# Nanobody variants against a Bacteroidota acylphosphatase

The starting design was a 118-residue nanobody (VHH) that could not be placed reliably on its target, an acylphosphatase from Bacteroidota. None of these binders was made or assayed, so all structures and binding effects are predictions.

Target sequence: MPTIHLLIKGIVQGVYYRASAKEQADRLHLTGWVRNTPEGYVEITATGEAAALDKFIAWCRQGPSRAIVSEVESRPLPETRFEDFAIRRG

Starting design: ELQLVESGGGLVQAGGSLTVSCAASGFTFSDYPMHWSRQAPGKERELVATIGIGGTTSYADTVKGRFTISRDNAKNTLYLQMNSLKPEDTAMYYCARPDEDDDDNFYWGQGTQVTVSG

Here is the predicted structure of the unmutated complex.
């Protein structure tokens, strides 16, 4: 199953983005993680079916209602398996 | 103790300009992204600008092109330059730092009032 990296730019920290991303990823049966970056962004690694990843990317471009997403950068990664989808802190 | 102290608010005519600032203490200012938020009467607090540790910026569409966020790490100070002010910009403006442990929370100060008339 493919693994992708996402960098979410905009006003995306402190708007429930990480928790909302976990909810979406769990519904789509994705595994991986999400974190806040020091640059003020949200960073995601996700593994799952290609169609589910496409739906997830589409959601990430919108985010939760309080978020303002200006750009989503996506790139493929070597396939990596995770047990769940986790919020990383720090 | 973490403190964020906003200043520079005031009354300004529509079309005018104003800069608000935020003095930060009690943490390593340069290690954190910083944000400006605002709360207009009867409305929810909204984030309007963010600046990362490397100086990258993002803005709400309602202020893009008119507001500029900046930081001076040597002075532990965050700035918001507001140009072409509109009555809709009237709000209490808050400096904010993300809470590492709570995805939906910030540390912020008491705020500084910006009132745009006319």
């Amino acid at each position: 199953m493919p693994t992708i990296h996402l960098l979410i730019k905009g006003i995306v920290q402190g708007v429930y983005y990480r928790a909302s991303a976990k909810e979406q990823a769990d519904r789509l049966h994705l595994t991986g993680w999400v974190r806040n970056t020091p640059e003020g962004y949200v960073e995601i690694t996700a593994t799952g079916e290609a169609a589910a990843l496409d739906k997830f990317i589409a959601w990430c471009r919108q985010g939760p209602s309080r978020a303002i997403v200006s750009e989503v950068e996506s790139r493929p990664l070597p396939e990596t398996r995770f047990e769940d989808f986790a919020i990383r802190r720090g | 103790e973490l403190q964020l102290v906003e200043s520079g608010g005031g009354l300004v005519q529509a079309g005018g300009s104003l800069t608000v600032s935020c003095a930060a203490s009690g943490f390593t200012f340069s290690d954190y992204p910083m944000h400006w938020s605002r709360q207009a009467p009867g409305k929810e607090r909204e984030l309007v600008a963010t600046i990362g540790i490397g100086g990258t910026t993002s803005y709400a569409d309602t202020v893009k092109g008119r507001f500029t966020i900046s930081r001076d790490n040597a002075k532990n100070t965050l700035y918001l330059q507001m140009n072409s002010l509109k009555p809709e910009d009237t709000a209490m403006y808050y400096c904010a730092r993300p809470d590492e442990d709570d995805d939906d929370n910030f540390y912020w100060g008491q705020g500084t009032q910006v009132t745009v008339s006319g």

Residues are numbered sequentially along each chain, without an antibody scheme. Each variant added one mutation to the template, meaning the best design up to that point, and was compared with it.

## G52V

The G52V variant was predicted to perform worse against the target than the template. Valine added a branched side chain at a flexible CDR2 glycine, but neither design had a dependable pose, so no contact explained the result.

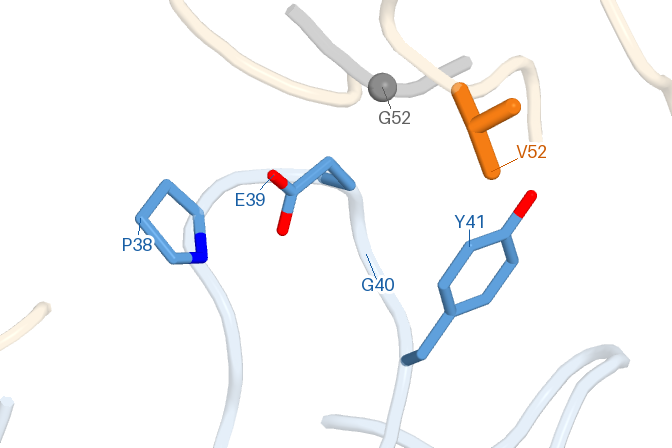
G52V near target P38, E39, G40 and Y41, with the old side chain gray, the new one orange and target residues blue. These views use one predicted model apiece and draw its polar contacts as dashes; some don't hold up in repeat predictions, and the text doesn't count them.

## F106R

Predicted affinity decreased following F106R. The mutation exchanged an aromatic ring in CDR3 for a long, positively charged side chain. Placement was uncertain before and after, leaving the cause open.

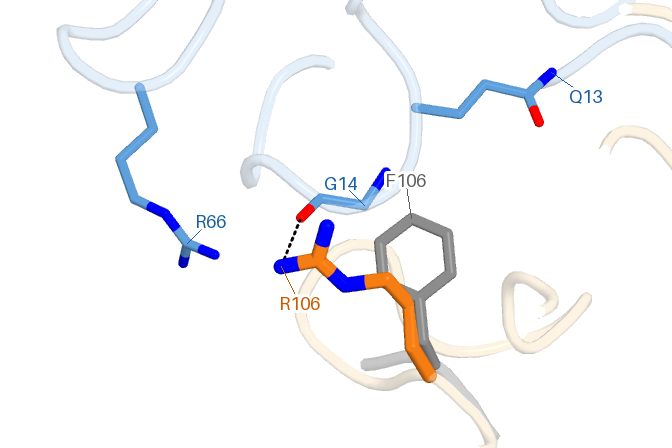
F106R beside target Q13, G14 and R66.

## G52L

In the G52L variant, modelled recognition of the target was poorer, again without a reliable pose. Since leucine and valine both fell short of glycine, this CDR2 position may have had little room or needed a flexible backbone.

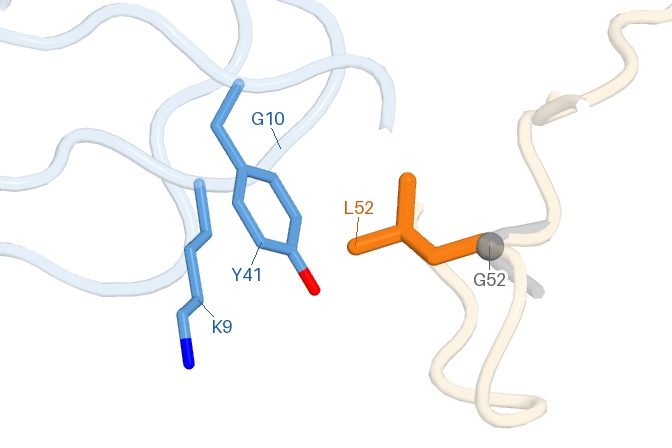
G52L with target K9, G10 and Y41, the old binder overlaid on the new pose.

## T50S

T50S enhanced predicted binding, and this variant became the template. The nanobody now took a defined position, with S50 of CDR2 resting against target I11. Serine kept the hydroxyl of threonine but dropped its methyl group, which may have eased crowding against that target strand.

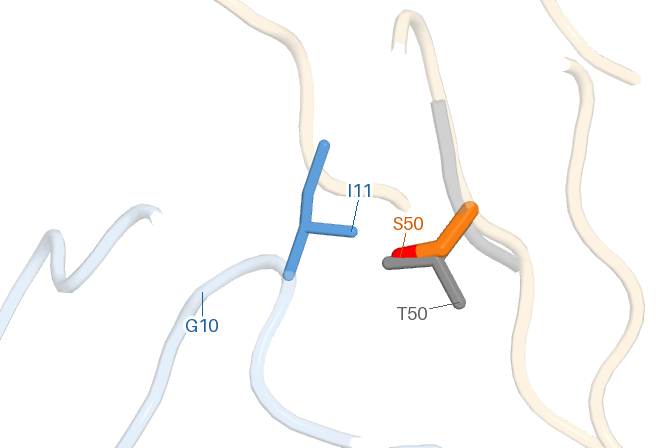
T50S next to target G10 and I11.

## E100D

Against the target, the E100D variant was expected to do worse than the new template. E100 in CDR3 had made a backbone hydrogen bond to target R18, whereas the aspartate variant had no clear placement. The charge was unchanged, suggesting that reach mattered, although a backbone contact alone did not explain the loss.

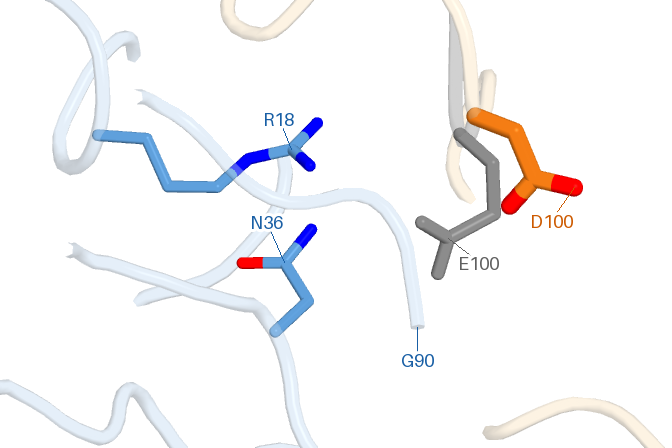
E100D with target R18, N36 and G90.

## D103E

Computed affinity fell sharply following D103E. In the template, D103 of CDR3 formed backbone-to-backbone hydrogen bonds with target V15 and Y16 and lay against Y16 and R18. It also made salt bridges with target R18 and R89 and a hydrogen bond to the backbone of A19.

With glutamate, the pose became uncertain. Aspartate suits the exposed backbone amides at the start of a helix, and an extra methylene probably pushed the carboxylate out of that position.

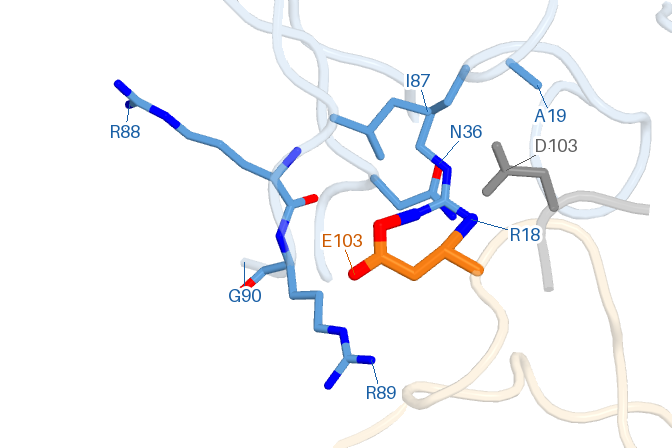
D103E among target R18, A19, N36 and I87 to G90.

## D104Q

In the D104Q variant, predicted recognition was essentially intact, and the template stayed as it was. Glutamine preserved this CDR3 position's packing against target Y16 but gave up the salt bridge to R66. Binder D103 also lost its salt bridge to target R89 while gaining a hydrogen bond to the R18 backbone. The charge at position 104 therefore appeared dispensable.

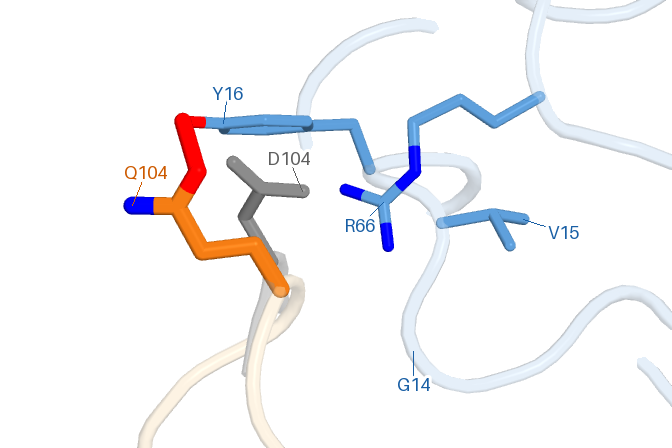
D104Q alongside target G14, V15, Y16 and R66.

## D103F

D103F greatly diminished predicted binding, and no trustworthy pose remained. Phenylalanine could neither pair with target R18 and R89 nor accept the hydrogen bond from the A19 backbone. Together with D103E, this suggested that the site needed both a negative charge and a short side chain.

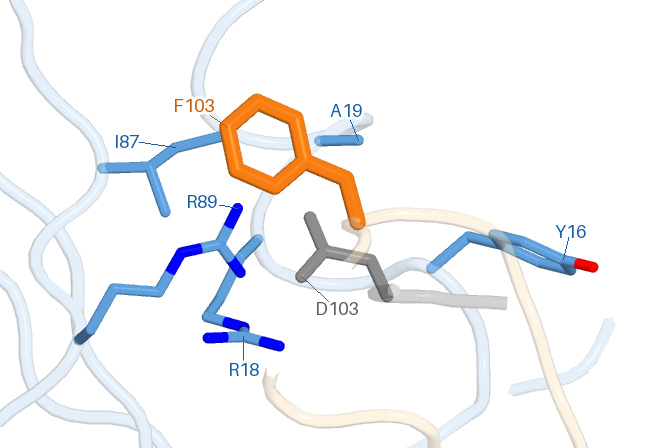
D103F with target Y16, R18, A19, I87 and R89.

## E100V

The E100V variant was predicted to perform far worse than the template. The arrangement in which E100 made a backbone hydrogen bond to target R18 gave way to an uncertain one. Valine cost more than aspartate had, perhaps because it removed the negative charge near that arginine as well as shortening the side chain.

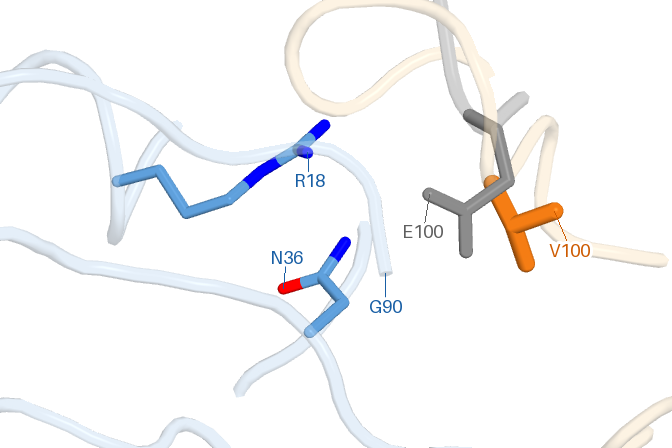
E100V near target R18, N36 and G90.

## S58T

Modelled affinity decreased following S58T. S58 in CDR2 had sat against target G10 and hydrogen-bonded to its backbone, but the threonine variant could not be placed with confidence. A glycine in a strand allows a close approach, which the added methyl group may have obstructed.

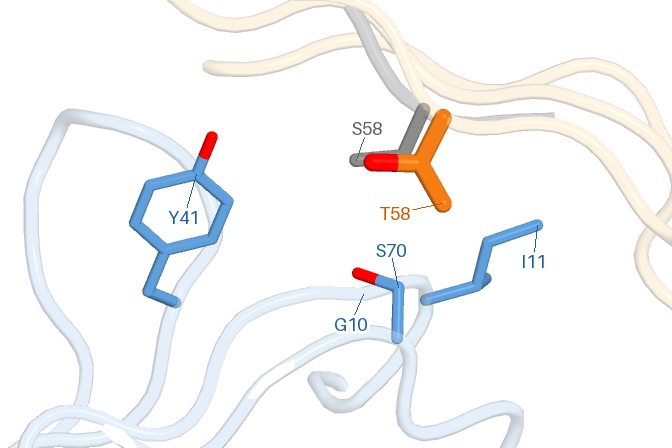
S58T beside target G10, I11, Y41 and S70.

## S58Y

In the S58Y variant, computed recognition was much poorer, and the pose was again unresolved. Tyrosine also carries a hydroxyl, but its ring probably could not fit where serine had met target G10. The larger penalty than for threonine was consistent with a tight space.

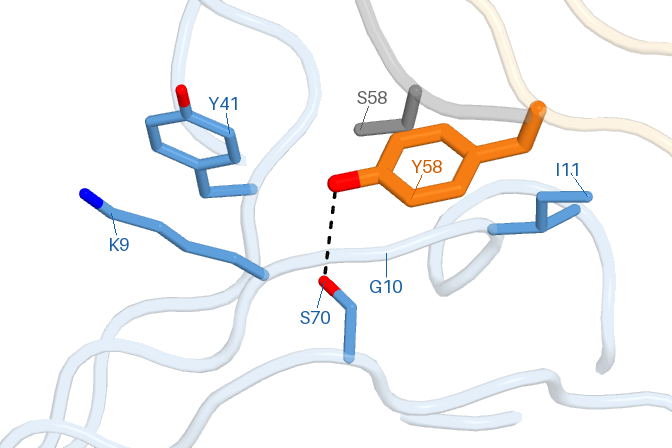
S58Y with target K9, G10, I11, Y41 and S70.

## P33V

P33V strongly enhanced predicted binding and joined T50S in the template. Both proline and valine at this CDR1 position lay against target G40, while binder T56 gained packing against target E39. Valine may have offered a better nonpolar fit or freed the backbone from the proline ring, though the contact changes were modest for so large an effect.

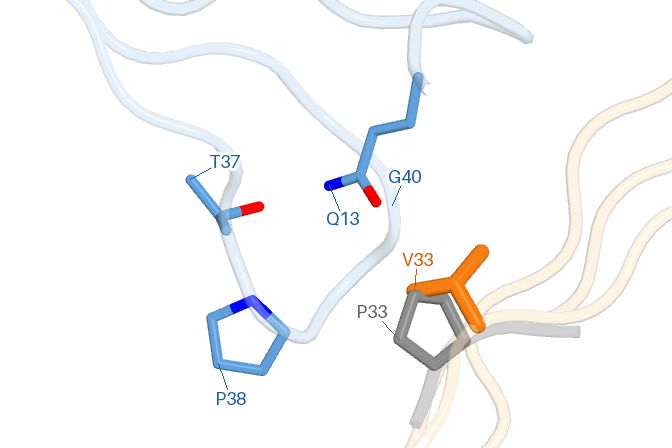
P33V near target Q13, T37, P38 and G40.

## V33Q

The V33Q variant was expected to perform far worse than the updated template. Valine had rested on target G40, whereas glutamine left the nanobody without a settled pose. A longer, polar side chain was probably hard to accommodate so near the target backbone.

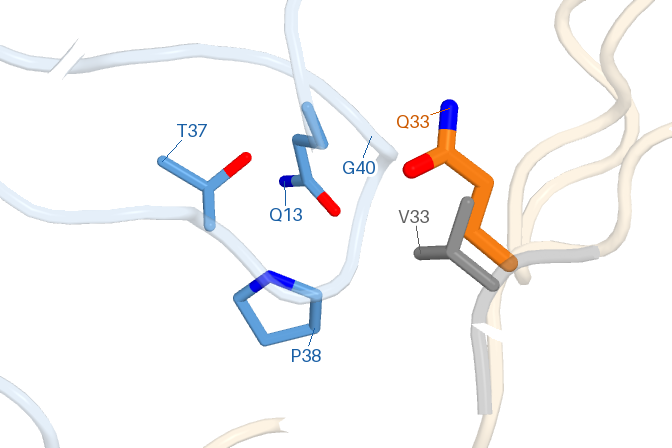
V33Q beside target Q13, T37, P38 and G40.

## V33N

Predicted affinity dropped steeply following V33N, and the pose with V33 against target G40 had no reliable counterpart. Asparagine is close to valine in size, so length alone seemed not to explain the losses with amides. The site appeared to prefer compact, nonpolar residues.

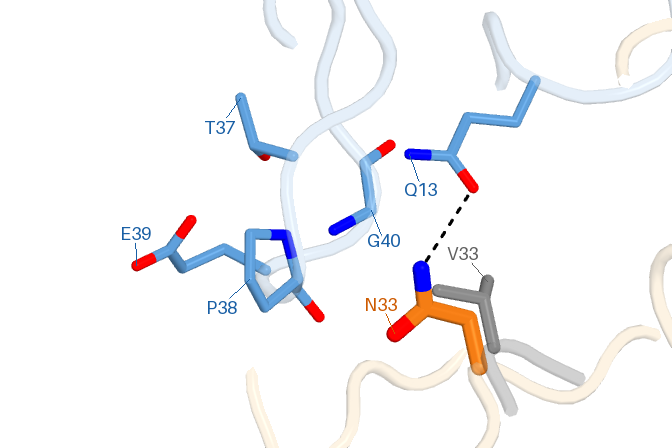
V33N with target Q13 and T37 to G40.

## F106H

In the F106H variant, modelled recognition was far better, and the mutation was carried forward with T50S and P33V. Histidine lay against target G14 as phenylalanine had, and added a hydrogen bond to its backbone. Elsewhere in CDR3, E100 gained hydrogen bonds to target N36 and the backbone of G90. A smaller ring with polar nitrogens plausibly suited the exposed target backbone and helped the whole loop seat.

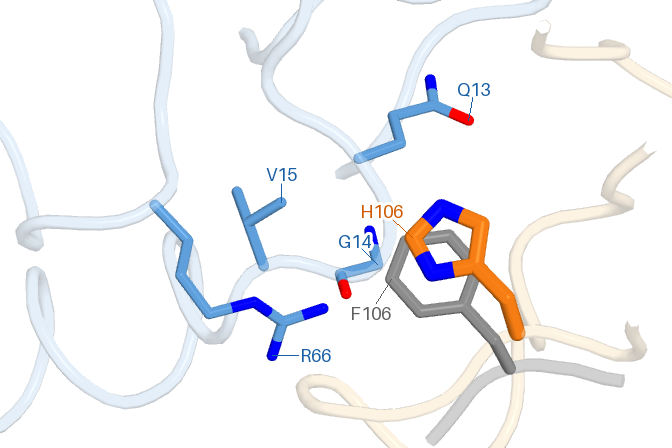
F106H alongside target Q13, G14, V15 and R66.

## H35I

H35I diminished predicted binding. H35 in CDR1 had touched target I11 and Q13, but isoleucine kept only I11. CDR3 contacts shifted too: binder N105 gained a backbone-to-backbone hydrogen bond with target G14, and binder H106 moved its hydrogen bond from the G14 backbone to that of Q13. These changes apparently did not compensate for the lost histidine packing.

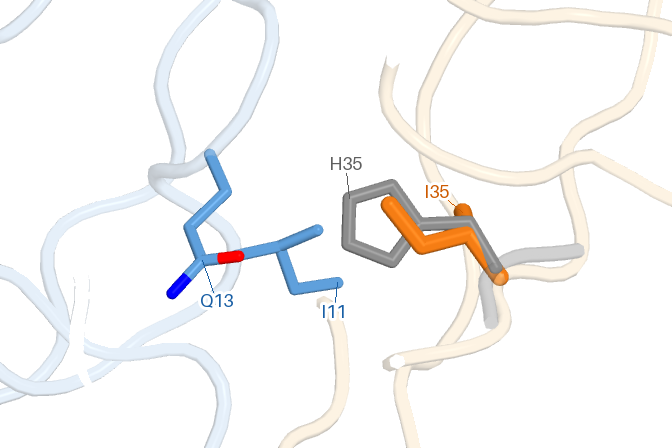
H35I next to target I11 and Q13.

## T56L

Against the target, the T56L variant was predicted to do far worse than the template. T56 in CDR2 had nestled against target E39 and Y41, which leucine only grazed despite being larger. The short, branched shape of threonine, or its hydroxyl, probably matched this partly polar surface better.

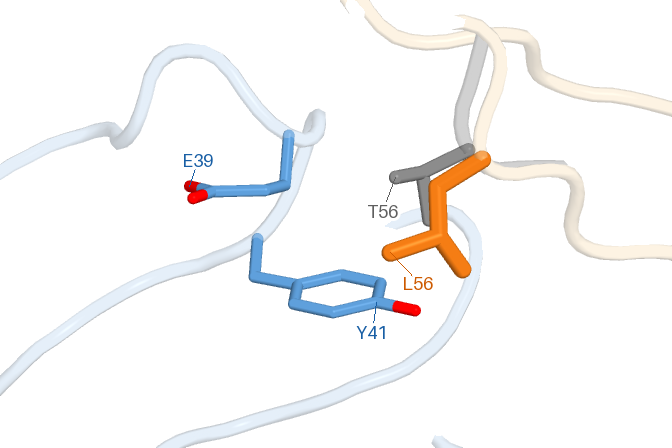
T56L beside target E39 and Y41.

## E100Y

Computed affinity decreased greatly following E100Y. In this template, E100 made a backbone hydrogen bond and a salt bridge with target R18, plus hydrogen bonds to N36 and the G90 backbone. Tyrosine merely leaned against target R89, which seemed a poor substitute for that polar network, and E100 was retained.

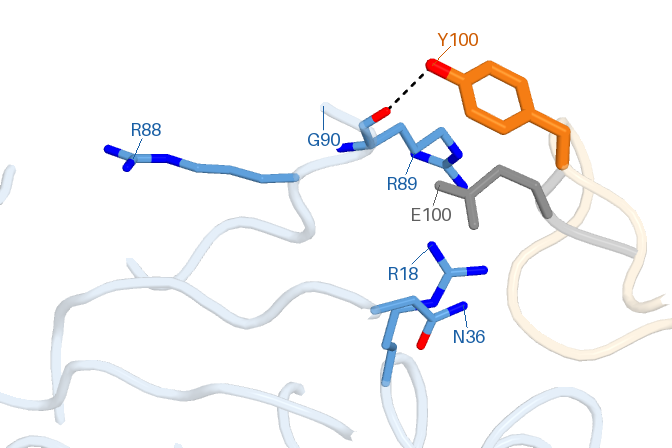
E100Y among target R18, N36, R88, R89 and G90.

## T50S, P33V and F106H together

The best design overall carried T50S, P33V and F106H. It was predicted to bind far better than the starting design, and its interface was modelled with confidence.

Final design: ELQLVESGGGLVQAGGSLTVSCAASGFTFSDYVMHWSRQAPGKERELVASIGIGGTTSYADTVKGRFTISRDNAKNTLYLQMNSLKPEDTAMYYCARPDEDDDDNHYWGQGTQVTVSG

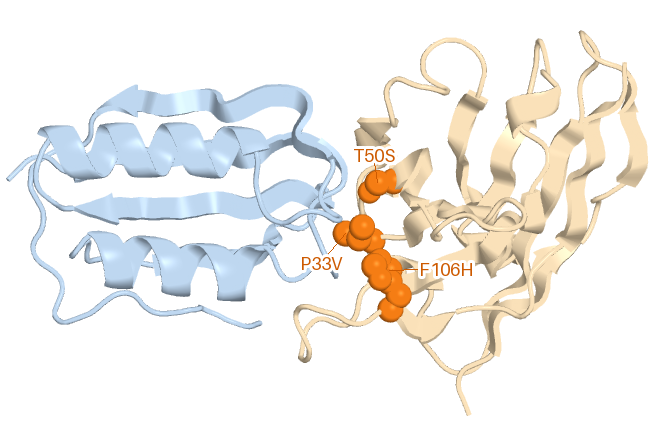
The whole final complex, with the target pale blue, the binder pale orange and side chains that differ from the start shown as orange spheres.

## What the predictions favored

The predictions favored acidic CDR3 residues of specific lengths around target R18. Binder position 103 needed aspartate to engage the helix start, R18 and R89, while position 100 did best with glutamate reaching R18, N36 and G90. Exchanging one acid for the other was unfavorable at both positions, as were the nonpolar and aromatic replacements tried. Position 104 accepted glutamine, which kept the packing against target Y16, and position 106 favored histidine against the backbone of target G14.

Along the target's strands, the predictions favored compact binder residues: valine at 33 against G40, serine at 50 against I11, serine at 58 against G10, and threonine at 56 against Y41 and nearby E39. Histidine at 35 spanned target I11 and Q13 and was preferred to isoleucine. Binder L47, I53 and P98 contacted target I11, P38 and Q13, respectively, but were never varied. Substitutions to avoid included amides at 33, valine or leucine at 52, leucine at 56, threonine or tyrosine at 58, and arginine at 106, although the position 52 and arginine mutations were tried only in the uncertainly placed starting design.